Target, a DUF4158 domain-containing protein from Ktedonobacterales: MKCQWEHEELIEHWILSAWDQAQVGNKTGATRLGFAVLLKFFQRKGRFPFFKNEIPGGIISFVATQVGVEPSEYLQYDWQGRTIEYHRALIRKALGFKESSQEDAAHATVAHDRSASARTSR
Starting binder, a nanobody numbered straight along its chain: QVQLQESGGGLVQPGGSLRLSCAASGFISRFAQLRWYRQAPGEEREFVAFITTIGGYTNYADSVKGRFTISRDNGKNTLYLQMNSLKPEDTAVYFCVAVSYFKGESWGQGTQVTVSS

The two are predicted to dock like this:
Amino acid sequence: MKCQWEHEELIEHWILSAWDQAQVGNKTGATRLGFAVLLKFFQRKGRFPFFKNEIPGGIISFVATQVGVEPSEYLQYDWQGRTIEYHRALIRKALGFKESSQEDAAHATVAHDRSASARTSR
Amino acid sequence: QVQLQESGGGLVQPGGSLRLSCAASGFISRFAQLRWYRQAPGEEREFVAFITTIGGYTNYADSVKGRFTISRDNGKNTLYLQMNSLKPEDTAVYFCVAVSYFKGESWGQGTQVTVSS
């Protein structure tokens, strides 16, 4: 499962810097892990994930170890609530992004709906 | 691959303090977390505390919260455990542990702490 290139991707793009850890702050449990994953994903891709399962479990576990949270807590992070919207806003602000364009906002809304409908028992 | 050596254990009276040190043979920044565990005679190893190597997020077992403080010094490549208000039930061998980003743990040989009533 884990090959050389997967480890290099994790090391180069999914290690939380001291700055990243400062943004995570004193959050705990599911919100700590969910925020950290959103932050690193946004930094890597330039957008938020379109759906919860877009992030492979191996990446979730790698981030979880760094922030001291059990990977299973990710299941408790509410992908449809005020908390994730607040976290997205915090991340945009921390990274110097302006309020997302209407296009970006539409994509986030569509991704949320698609994630809900595309979620499988896989 | 990394060798961990604990020191600072000994005999102390109830209410006393000790500071444990753990020297690493390699860079502790290579690990995701650093931890302390302890094991009393006839018991299983018990989690005491961890610190993440980046960001310094800490967590403690309920039994030591408020009395023990985990810290590290990256420049000295050393992990610490400050133990205050020691109780007889804190008597154990204390182990330093380095947790890899990719699974796996490196364990020290342990240092004895004895709190004598």
């Amino acid at each position: 499962m884990k090959c050389q290139w997967e480890h290099e991707e994790l090391i180069e793009h999914w290690i939380l810097s001291a700055w990243d850890q400062a943004q995570v702050g004193n959050k705990t449990g599911a919100t700590r892990l969910g925020f950290a994953v959103l932050l690193k994903f946004f930094q890597r891709k330039g957008r938020f994930p379109f759906f919860k399962n877009e992030i492979p479990g191996g990446i979730i576990s790698f981030v979880a170890t760094q922030v001291g949270v059990e990977p299973s807590e990710y299941l408790q992070y509410d992908w449809q609530g005020r908390t994730i919207e607040y976290h997205r806003a915090l991340i945009r602000k921390a990274l110097g992004f302006k309020e997302s364009s209407q296009e970006d906002a539409a994509h986030a809304t569509v991704a949320h709906d698609r994630s809900a409908s595309a979620r499988t028992s896989r | 691959q990394v060798q961990l050596q604990e020191s600072g254990g000994g005999l102390v009276q109830p209410g006393g303090s000790l500071r444990l040190s753990c020297a690493a043979s390699g860079f502790i920044s290579r690990f995701a977390q650093l931890r302390w565990y302890r094991q009393a005679p006839g018991e299983e190893r018990e989690f005491v505390a961890f610190i993440t190597t980046i960001g310094g997020y800490t967590n403690y077992a309920d039994s030591v919260k408020g009395r023990f403080t985990i810290s590290r010094d990256n420049g000295k490549n050393t992990l610490y455990l400050q133990m205050n208000s020691l109780k007889p039930e804190d008597t154990a061998v204390y182990f330093c542990v380095a947790v890899s980003y990719f699974k796996g743990e490196s364990w020290g040989q342990g240092t004895q702490v004895t709190v004598s009533s």

Every structure here, and every effect on binding, comes from a prediction model; none of it has been measured in a laboratory.

Mutant 1: I54→V

Suppose the binder's I54, in CDR2, were V. Would this mutant be predicted to bind the target more poorly than the incumbent, which is the starting design?

Result: No, it is predicted to bind better, and it becomes the incumbent. The model can't place the starting design with any confidence, so I54 has no contacts worth reading. With V54 a trustworthy pose appears. The V54 side chain rests against the target's A18 and Q21, at the start of a helix, and the backbone of V54 hydrogen-bonds to Q21. A likely reason is size: valine is greasy like isoleucine but smaller, which may suit this spot beside a small alanine.

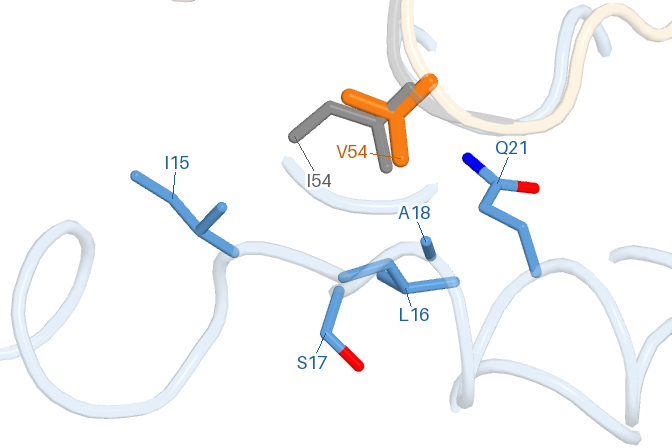
I54→V near the target's A18 and Q21, with the old side chain in gray, the new one in orange and the target in blue. Throughout, dashed lines are the polar contacts of just the one model drawn; a bond that most other predictions lack is treated as absent in the text.

Mutant 2: V54→L with F102→K

Do V54→L in CDR2 and F102→K in CDR3, made together, make the binder stickier to the target, as the model sees it?

Result: No, far less sticky by prediction, and the incumbent stays. In the incumbent, V54 sits against the target's A18 and Q21, while F102 nestles among H7, L10, I11 and F62, a largely greasy patch. The double mutant has no pose the model trusts, so its new contacts can't be read. Putting a charged lysine where a phenylalanine meets greasy residues probably costs a good deal, but the pair is tested together and the blame can't be divided.

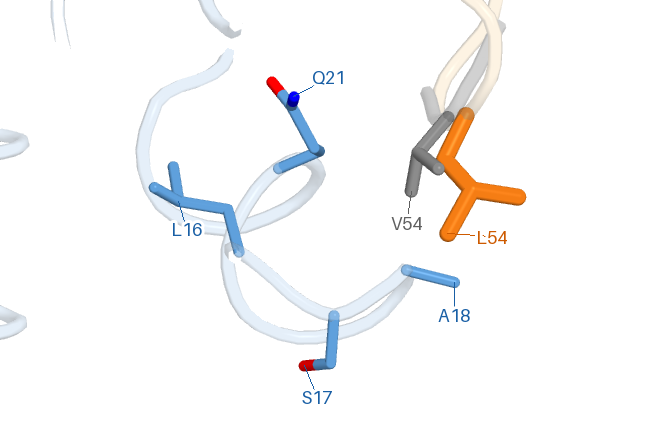
V54→L laid onto the incumbent's pose, near the target's L16, S17, A18 and Q21.

Mutant 3: V54→D with F102→Q

Classify the predicted effect of V54→D plus F102→Q on interface affinity: enhancing, neutral or detrimental?

Result: Detrimental, and strongly so in the prediction; the incumbent stays. The same two binder positions change again, this time to an acid and an amide. The incumbent's V54 contacts with A18 and Q21, and its F102 contacts with H7, L10, I11 and F62, have no dependable replacement, because the model finds no convincing pose. Both mutations swap a greasy side chain for a polar one, which plausibly suits neither spot. Which of them matters more remains open.

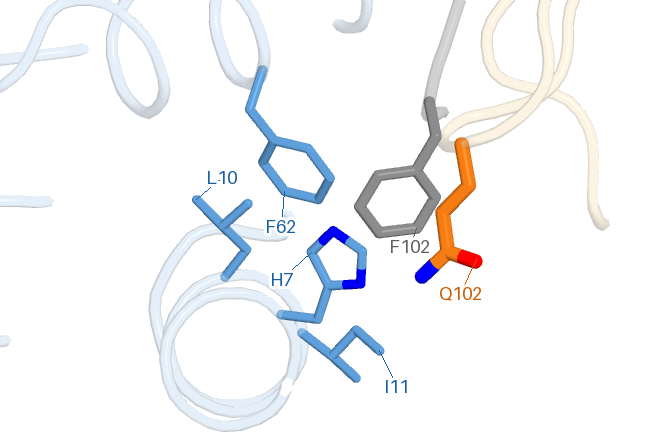
F102→Q laid onto the incumbent's pose, near the target's H7, L10, I11 and F62.

Mutant 4: T52→V with Y57→V

In which direction do T52→V and Y57→V, both in CDR2, push predicted binding?

Result: Downward, a long way, so the incumbent is kept. T52 lies against the target's V67, and Y57 lies against R32, a positively charged helix residue. With valine at both positions the predicted complex loses its definition. Valine is no misfit beside V67 on grease alone, so losing the tyrosine's aromatic ring, which can stack on an arginine, is the more natural suspect. That is only a suspicion while the two mutations travel together.

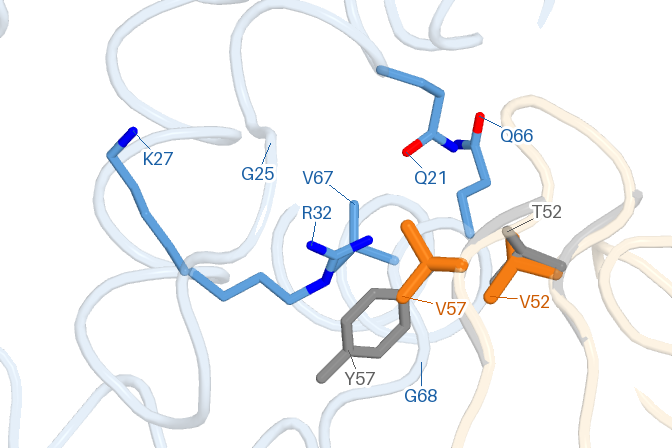
T52→V and Y57→V laid onto the incumbent's pose, near the target's R32 and V67.

Mutant 5: Q33→N with K103→G

Do Q33→N in CDR1 and K103→G in CDR3, taken as a pair, help or hurt predicted binding?

Result: They help, and this mutant becomes the incumbent. The side chain at 33 hydrogen-bonds to the backbone of the target's T65 both before and after, as asparagine carries the same amide group as glutamine. Position 103 has no lasting contact with the target either way. The binder does shift in its pose, and its A32 now rests on the target's Q66. The contacts don't say which mutation brings the gain.

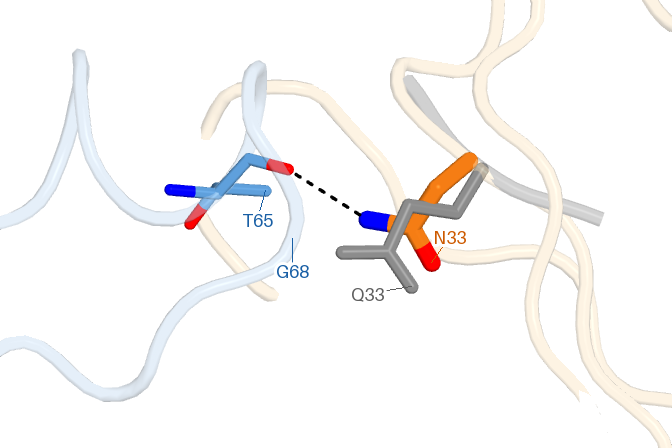
Q33→N near the target's T65 and G68.

Mutant 6: N33→Q

Will N33→Q, which restores the original glutamine while G103 stays, let the binder engage the target more strongly in the model?

Result: Yes, more strongly by prediction, and the mutant is the new incumbent. The hydrogen bond from side chain 33 to the backbone of the target's T65 is present in both versions. Glutamine is the longer of the two amides, which may suit the reach, though the listed contacts don't show a difference. There is a bonus lesson. This design differs from the one carrying V54 alone only by G103, and it ranks above it, so K103→G is itself predicted to help when Q33 is present, for reasons the contacts leave unexplained.

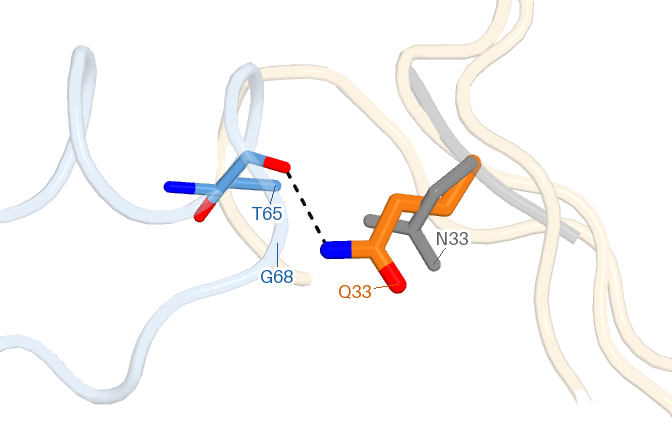
N33→Q near the target's T65 and G68.

Mutant 7: A32→E with Y57→Q

Suppose A32→E in CDR1 and Y57→Q in CDR2 were both present. Would the model expect a poorer binder?

Result: Yes, a poorer one, and the incumbent holds its place. In the incumbent, A32 touches the target's T65 and Q66, and Y57 covers R32. The mutant docks differently: E32 now lies on P56 and hydrogen-bonds to the backbone of G57, while Q57 hydrogen-bonds to N53. So new polar contacts do form, but on another part of the target, and they don't appear to make up for the site left behind. The two mutations can't be separated here.

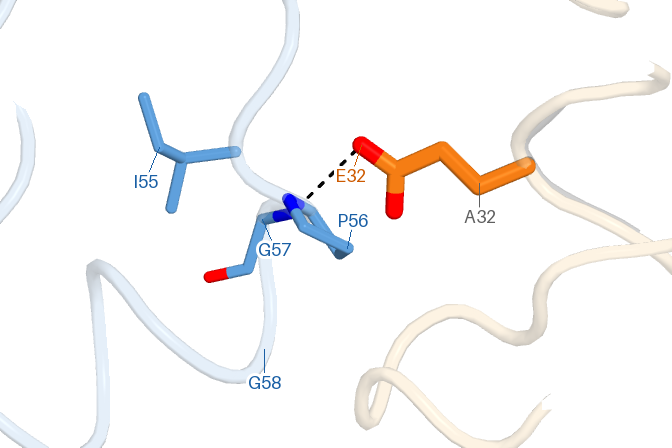
A32→E near the target's P56 and G57, with the old binder laid onto the new pose.

Mutant 8: T52→S with Y101→I

Do T52→S in CDR2 and Y101→I in CDR3 make the binder stickier, by the model's reckoning?

Result: No, much less sticky in prediction, so the incumbent remains. T52 sits on the target's V67, and Y101 sits on F62 and Q66, in the same target helix. After the change no pose earns trust. Serine is a small step from threonine, losing one methyl group, whereas isoleucine gives up tyrosine's aromatic ring beside F62. The second looks like the bigger loss, but the test doesn't isolate it.

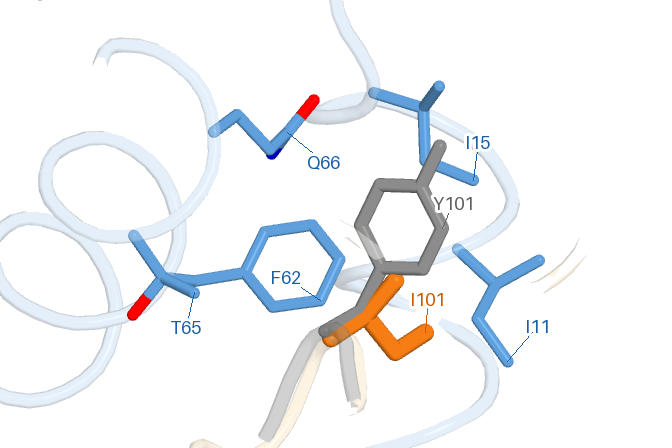
Y101→I laid onto the incumbent's pose, near the target's F62 and Q66.

Mutant 9: S100→D

Classify the predicted effect of S100→D, in CDR3, on interface affinity: enhancing, neutral or detrimental?

Result: Neutral; the prediction is about level, and the incumbent is not replaced. S100 only grazes the target's T65, and D100 does the same. A side chain this lightly engaged has little to lose, which probably explains why even a new negative charge makes no clear difference.

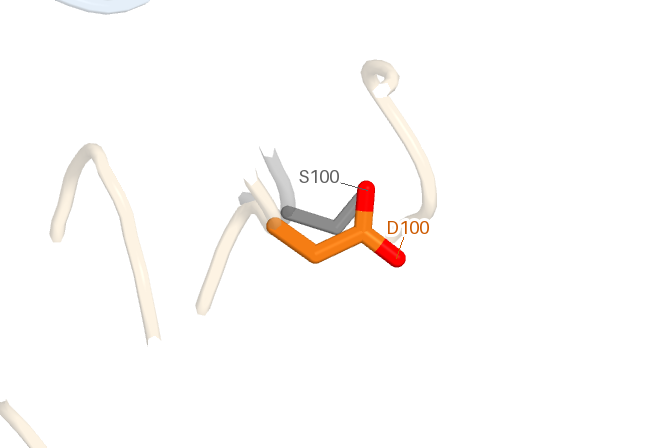
S100→D, at a spot where no target residue is close enough to be drawn.

Mutant 10: F50→M with G104→V

In which direction do F50→M in CDR2 and G104→V in CDR3 push predicted binding?

Result: Upward, and the mutant takes over as incumbent. F50 lies against the target's G68, in a loop, and M50 keeps that contact. Position 104 has no settled contact before or after. Elsewhere, the binder's Q33 now rests on T65 as well as hydrogen-bonding to its backbone. Methionine is greasy like phenylalanine but more flexible, which may let it fit G68 comfortably. The gain belongs to the pair, as neither mutation is tried alone.

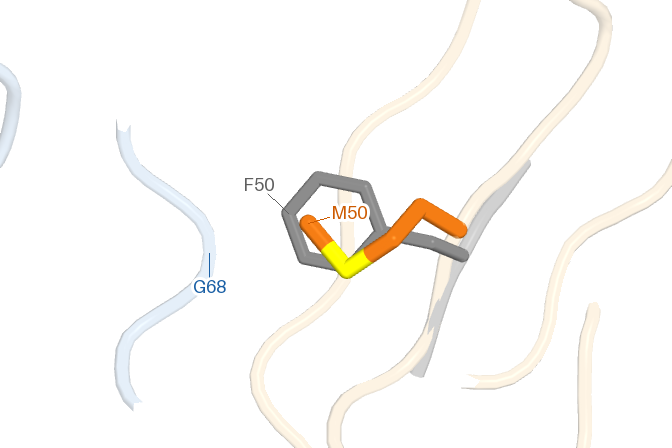
F50→M near the target's G68.

Mutant 11: G55→R with S100→H

Do G55→R in CDR2 and S100→H in CDR3 help or hurt predicted binding?

Result: They hurt, severely, and the incumbent stays. G55 makes only a glancing contact with the target's Q21, and S100 an equally faint one with T65. The mutant leaves the model without a pose it can stand behind. Since the original contacts are so slight, their loss hardly explains the fall. Bulk is a likelier cause, because arginine is far larger than glycine and G55 sits right beside V54, but the pairing with H100 leaves this unproven.

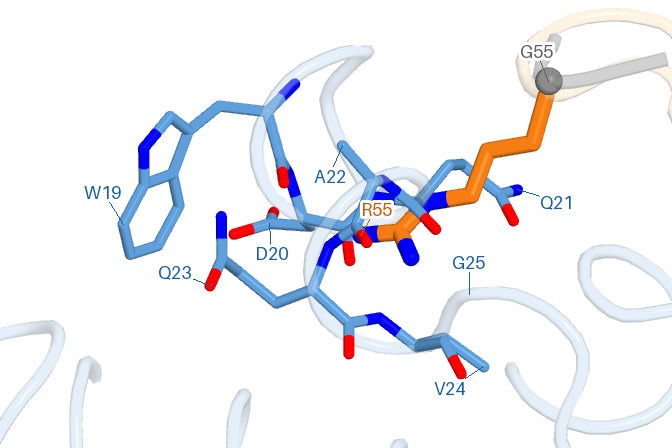
G55→R laid onto the incumbent's pose, near the target's Q21 and its neighbours.

Mutant 12: Q33→Y with M50→H

Will Q33→Y in CDR1 and M50→H in CDR2 let the binder engage the target more strongly, according to the model?

Result: No, far less strongly in prediction; the incumbent is unchanged. Q33 both rests on the target's T65 and hydrogen-bonds to its backbone, and M50 lies on G68. With both replaced, the model offers no reliable pose. Tyrosine has no amide group and is much bulkier than glutamine, while histidine is more polar than methionine. Either change could disturb this corner, and the result doesn't say which one does.

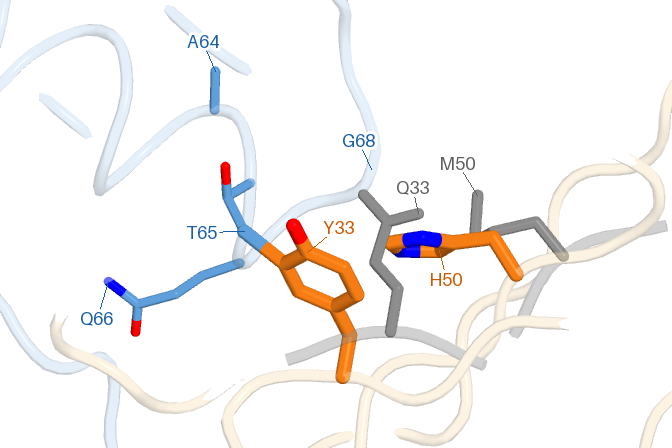
Q33→Y and M50→H near the target's T65 and G68.

Mutant 13: S100→T with F102→L

Suppose S100→T and F102→L, both in CDR3, were present. Would the model expect a poorer binder?

Result: Yes, a poorer one, though not a collapse, and the incumbent stays. Position 100 skims T65 in both versions. At position 102, phenylalanine reaches H7, L10, I11 and F62 of the target, while leucine keeps only F62. Leucine is still greasy, but it is smaller and has no ring, so it probably fills the patch less well. The contacts point to position 102, without proving it alone is responsible.

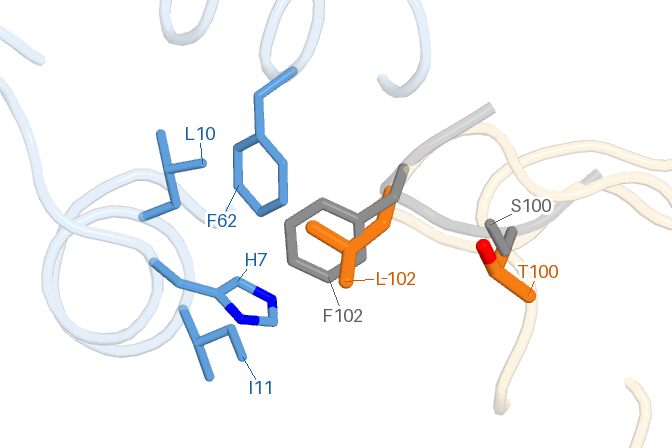
S100→T and F102→L near the target's H7, L10, I11 and F62.

Mutant 14: Y101→R

Does Y101→R make the binder stickier to the target in the prediction?

Result: No, far less sticky, and the incumbent is retained. This mutation stands alone, so the effect is its own. Y101 lies on the target's F62 and Q66. In the mutant the binder takes a different pose, where R101 forms a salt bridge with E8 and rests on I11. A matched pair of charges is normally welcome, yet here it seems not to repay the loss of an aromatic side chain beside F62.

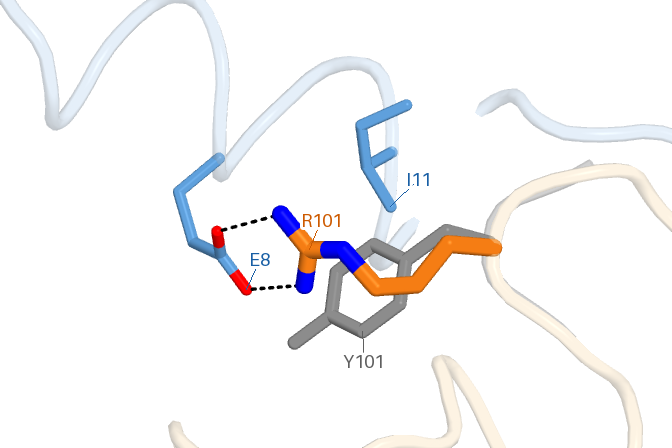
Y101→R near the target's E8 and I11, with the old binder laid onto the new pose.

Mutant 15: Y57→V

Classify the predicted effect of Y57→V on interface affinity: enhancing, neutral or detrimental?

Result: Detrimental, by a wide margin in the model, so the incumbent stands. Y57 covers the target's R32, and once it becomes valine no believable pose remains. Here T52 is untouched, so losing the tyrosine is enough by itself to undo the predicted interface. Valine is smaller and lacks the aromatic ring that suits an arginine neighbour.

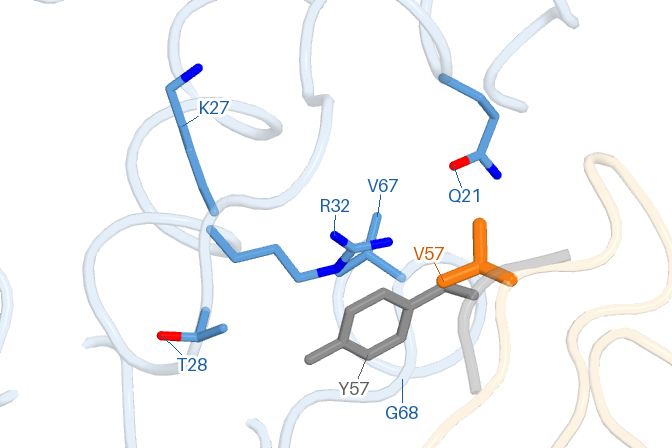
Y57→V near the target's R32, K27 and V67.

Mutant 16: Y57→R

In which direction does Y57→R push predicted binding?

Result: Downward again, and far, leaving the incumbent in place. The contact between Y57 and the target's R32 has no readable successor, as the model can't settle the complex. Arginine is long enough to be no simple loss of size, but it has no aromatic ring, and it brings a positive charge towards R32, which is also positive. Both features probably count against it.

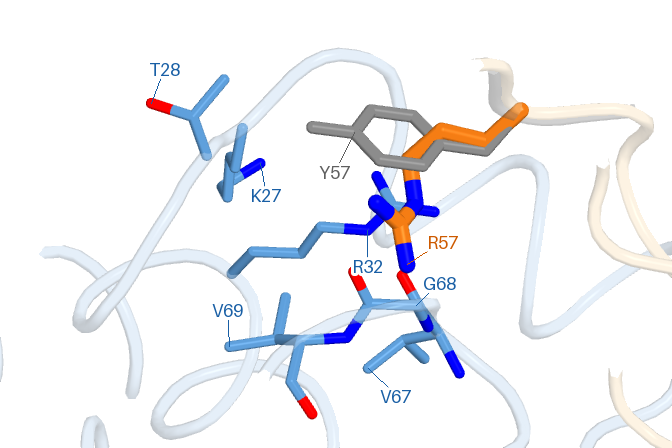
Y57→R laid onto the incumbent's pose, near the target's R32 and K27.

Mutant 17: T52→S with Y57→D

Do T52→S and Y57→D, both in CDR2, help or hurt predicted binding?

Result: They hurt, heavily, and the incumbent survives. T52 loses its place on the target's V67 and Y57 its place on R32, with no trusted pose to replace them. An aspartate could in principle attract the positive R32, so charge alone doesn't rescue this position. That agrees with a need for the aromatic ring, although T52→S may contribute too.

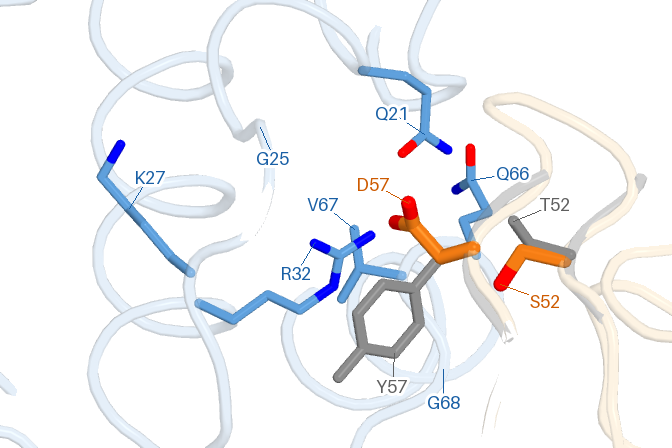
T52→S and Y57→D laid onto the incumbent's pose, near the target's R32 and V67.

Mutant 18: F102→I

Will F102→I let the binder engage the target more strongly in the model?

Result: No, less strongly by prediction, and the incumbent is kept. With no second mutation, the drop belongs to position 102. F102 fills in against H7, L10, I11 and F62, whereas I102 merely brushes F62. Isoleucine is greasy enough for this patch, so the shortfall is more likely its smaller size and missing ring.

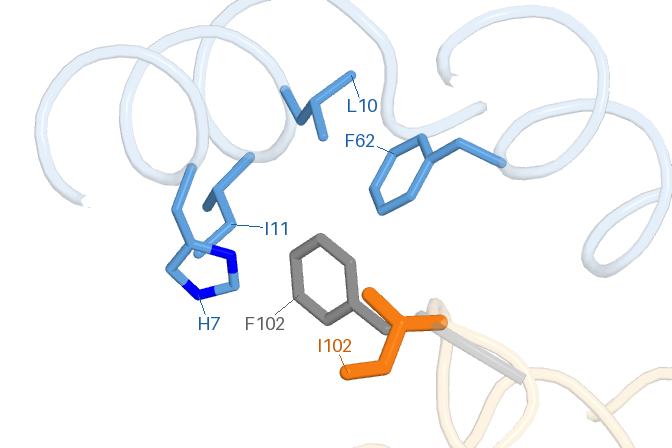
F102→I near the target's H7, L10, I11 and F62.

Mutant 19: S100→K with F102→G

Suppose S100→K and F102→G were both present in CDR3. Would the model expect a poorer binder?

Result: Yes, a far poorer one, and the incumbent stays. S100 has only its faint touch on T65 to lose, but F102 has its whole set of neighbours, H7, L10, I11 and F62. Glycine has no side chain to offer them, and the model finds no firm pose. That makes F102→G the likelier culprit, with K100's share unknown.

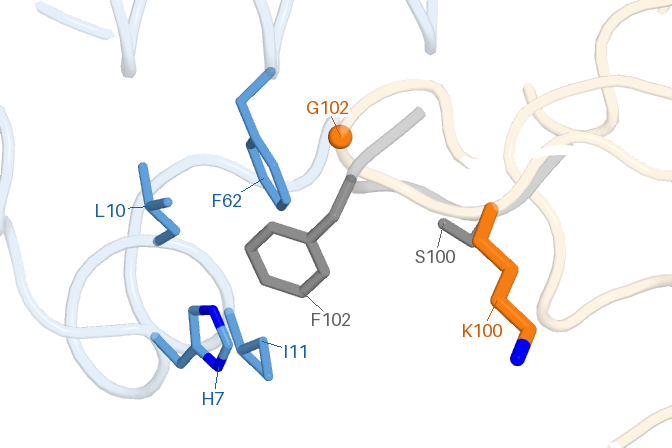
S100→K and F102→G laid onto the incumbent's pose, near the target's H7, L10, I11 and F62.

The design that comes through

The last incumbent is the mutant from trial 10, carrying F50→M, I54→V, K103→G and G104→V relative to the start. It is predicted to bind far better than the starting design, with a confident pose.
Final binder: QVQLQESGGGLVQPGGSLRLSCAASGFISRFAQLRWYRQAPGEEREFVAMITTVGGYTNYADSVKGRFTISRDNGKNTLYLQMNSLKPEDTAVYFCVAVSYFGVESWGQGTQVTVSS

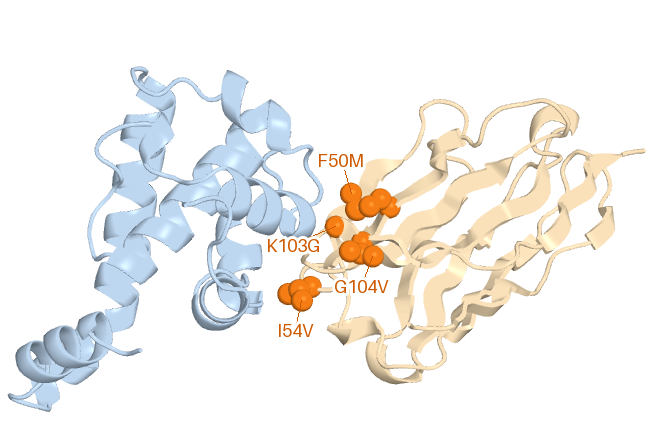
The whole final complex, with the target in pale blue, the binder in pale orange and the side chains that differ from the start as orange spheres.

What this target wants from a binder

The predictions favor a large aromatic at the heart of CDR3. F102 faces the greasy patch of H7, L10, I11 and F62, and isoleucine alone is already a step down; leucine, lysine, glutamine and glycine also fare worse, though always with a partner mutation. Next to it, Y101 lies on F62 and Q66, and arginine there is strongly disfavored even with a salt bridge to E8.

In CDR2, the predictions favor tyrosine at 57, over the target's R32. Valine and arginine each fail alone, and glutamine and aspartate fail in company, so an aromatic ring looks more useful than any charge. V54 suits the space by A18 and Q21 better than isoleucine does; leucine and aspartate are doubtful, being tested only alongside changes at F102. M50 works against G68, but its gain is shared with V104. T52 rests on V67, and its replacements are never tested alone, so keeping it is simply the cautious choice. The same caution applies to G55, where arginine appears only in a failing pair.

In CDR1, a glutamine at 33 is favored for its side-chain hydrogen bond to the backbone of T65, and it ranks above asparagine. A32 is small and sits well on T65 and Q66; glutamate there is seen only in a poorer, differently docked pair.

Some positions away from firm contact still matter. Glycine at 103 is predicted to beat lysine, without a visible reason, while S100 tolerates aspartate. Overall, the predictions advise keeping the aromatics at 57, 101 and 102, keeping Q33, and avoiding charged or undersized side chains where the binder meets the greasy patch.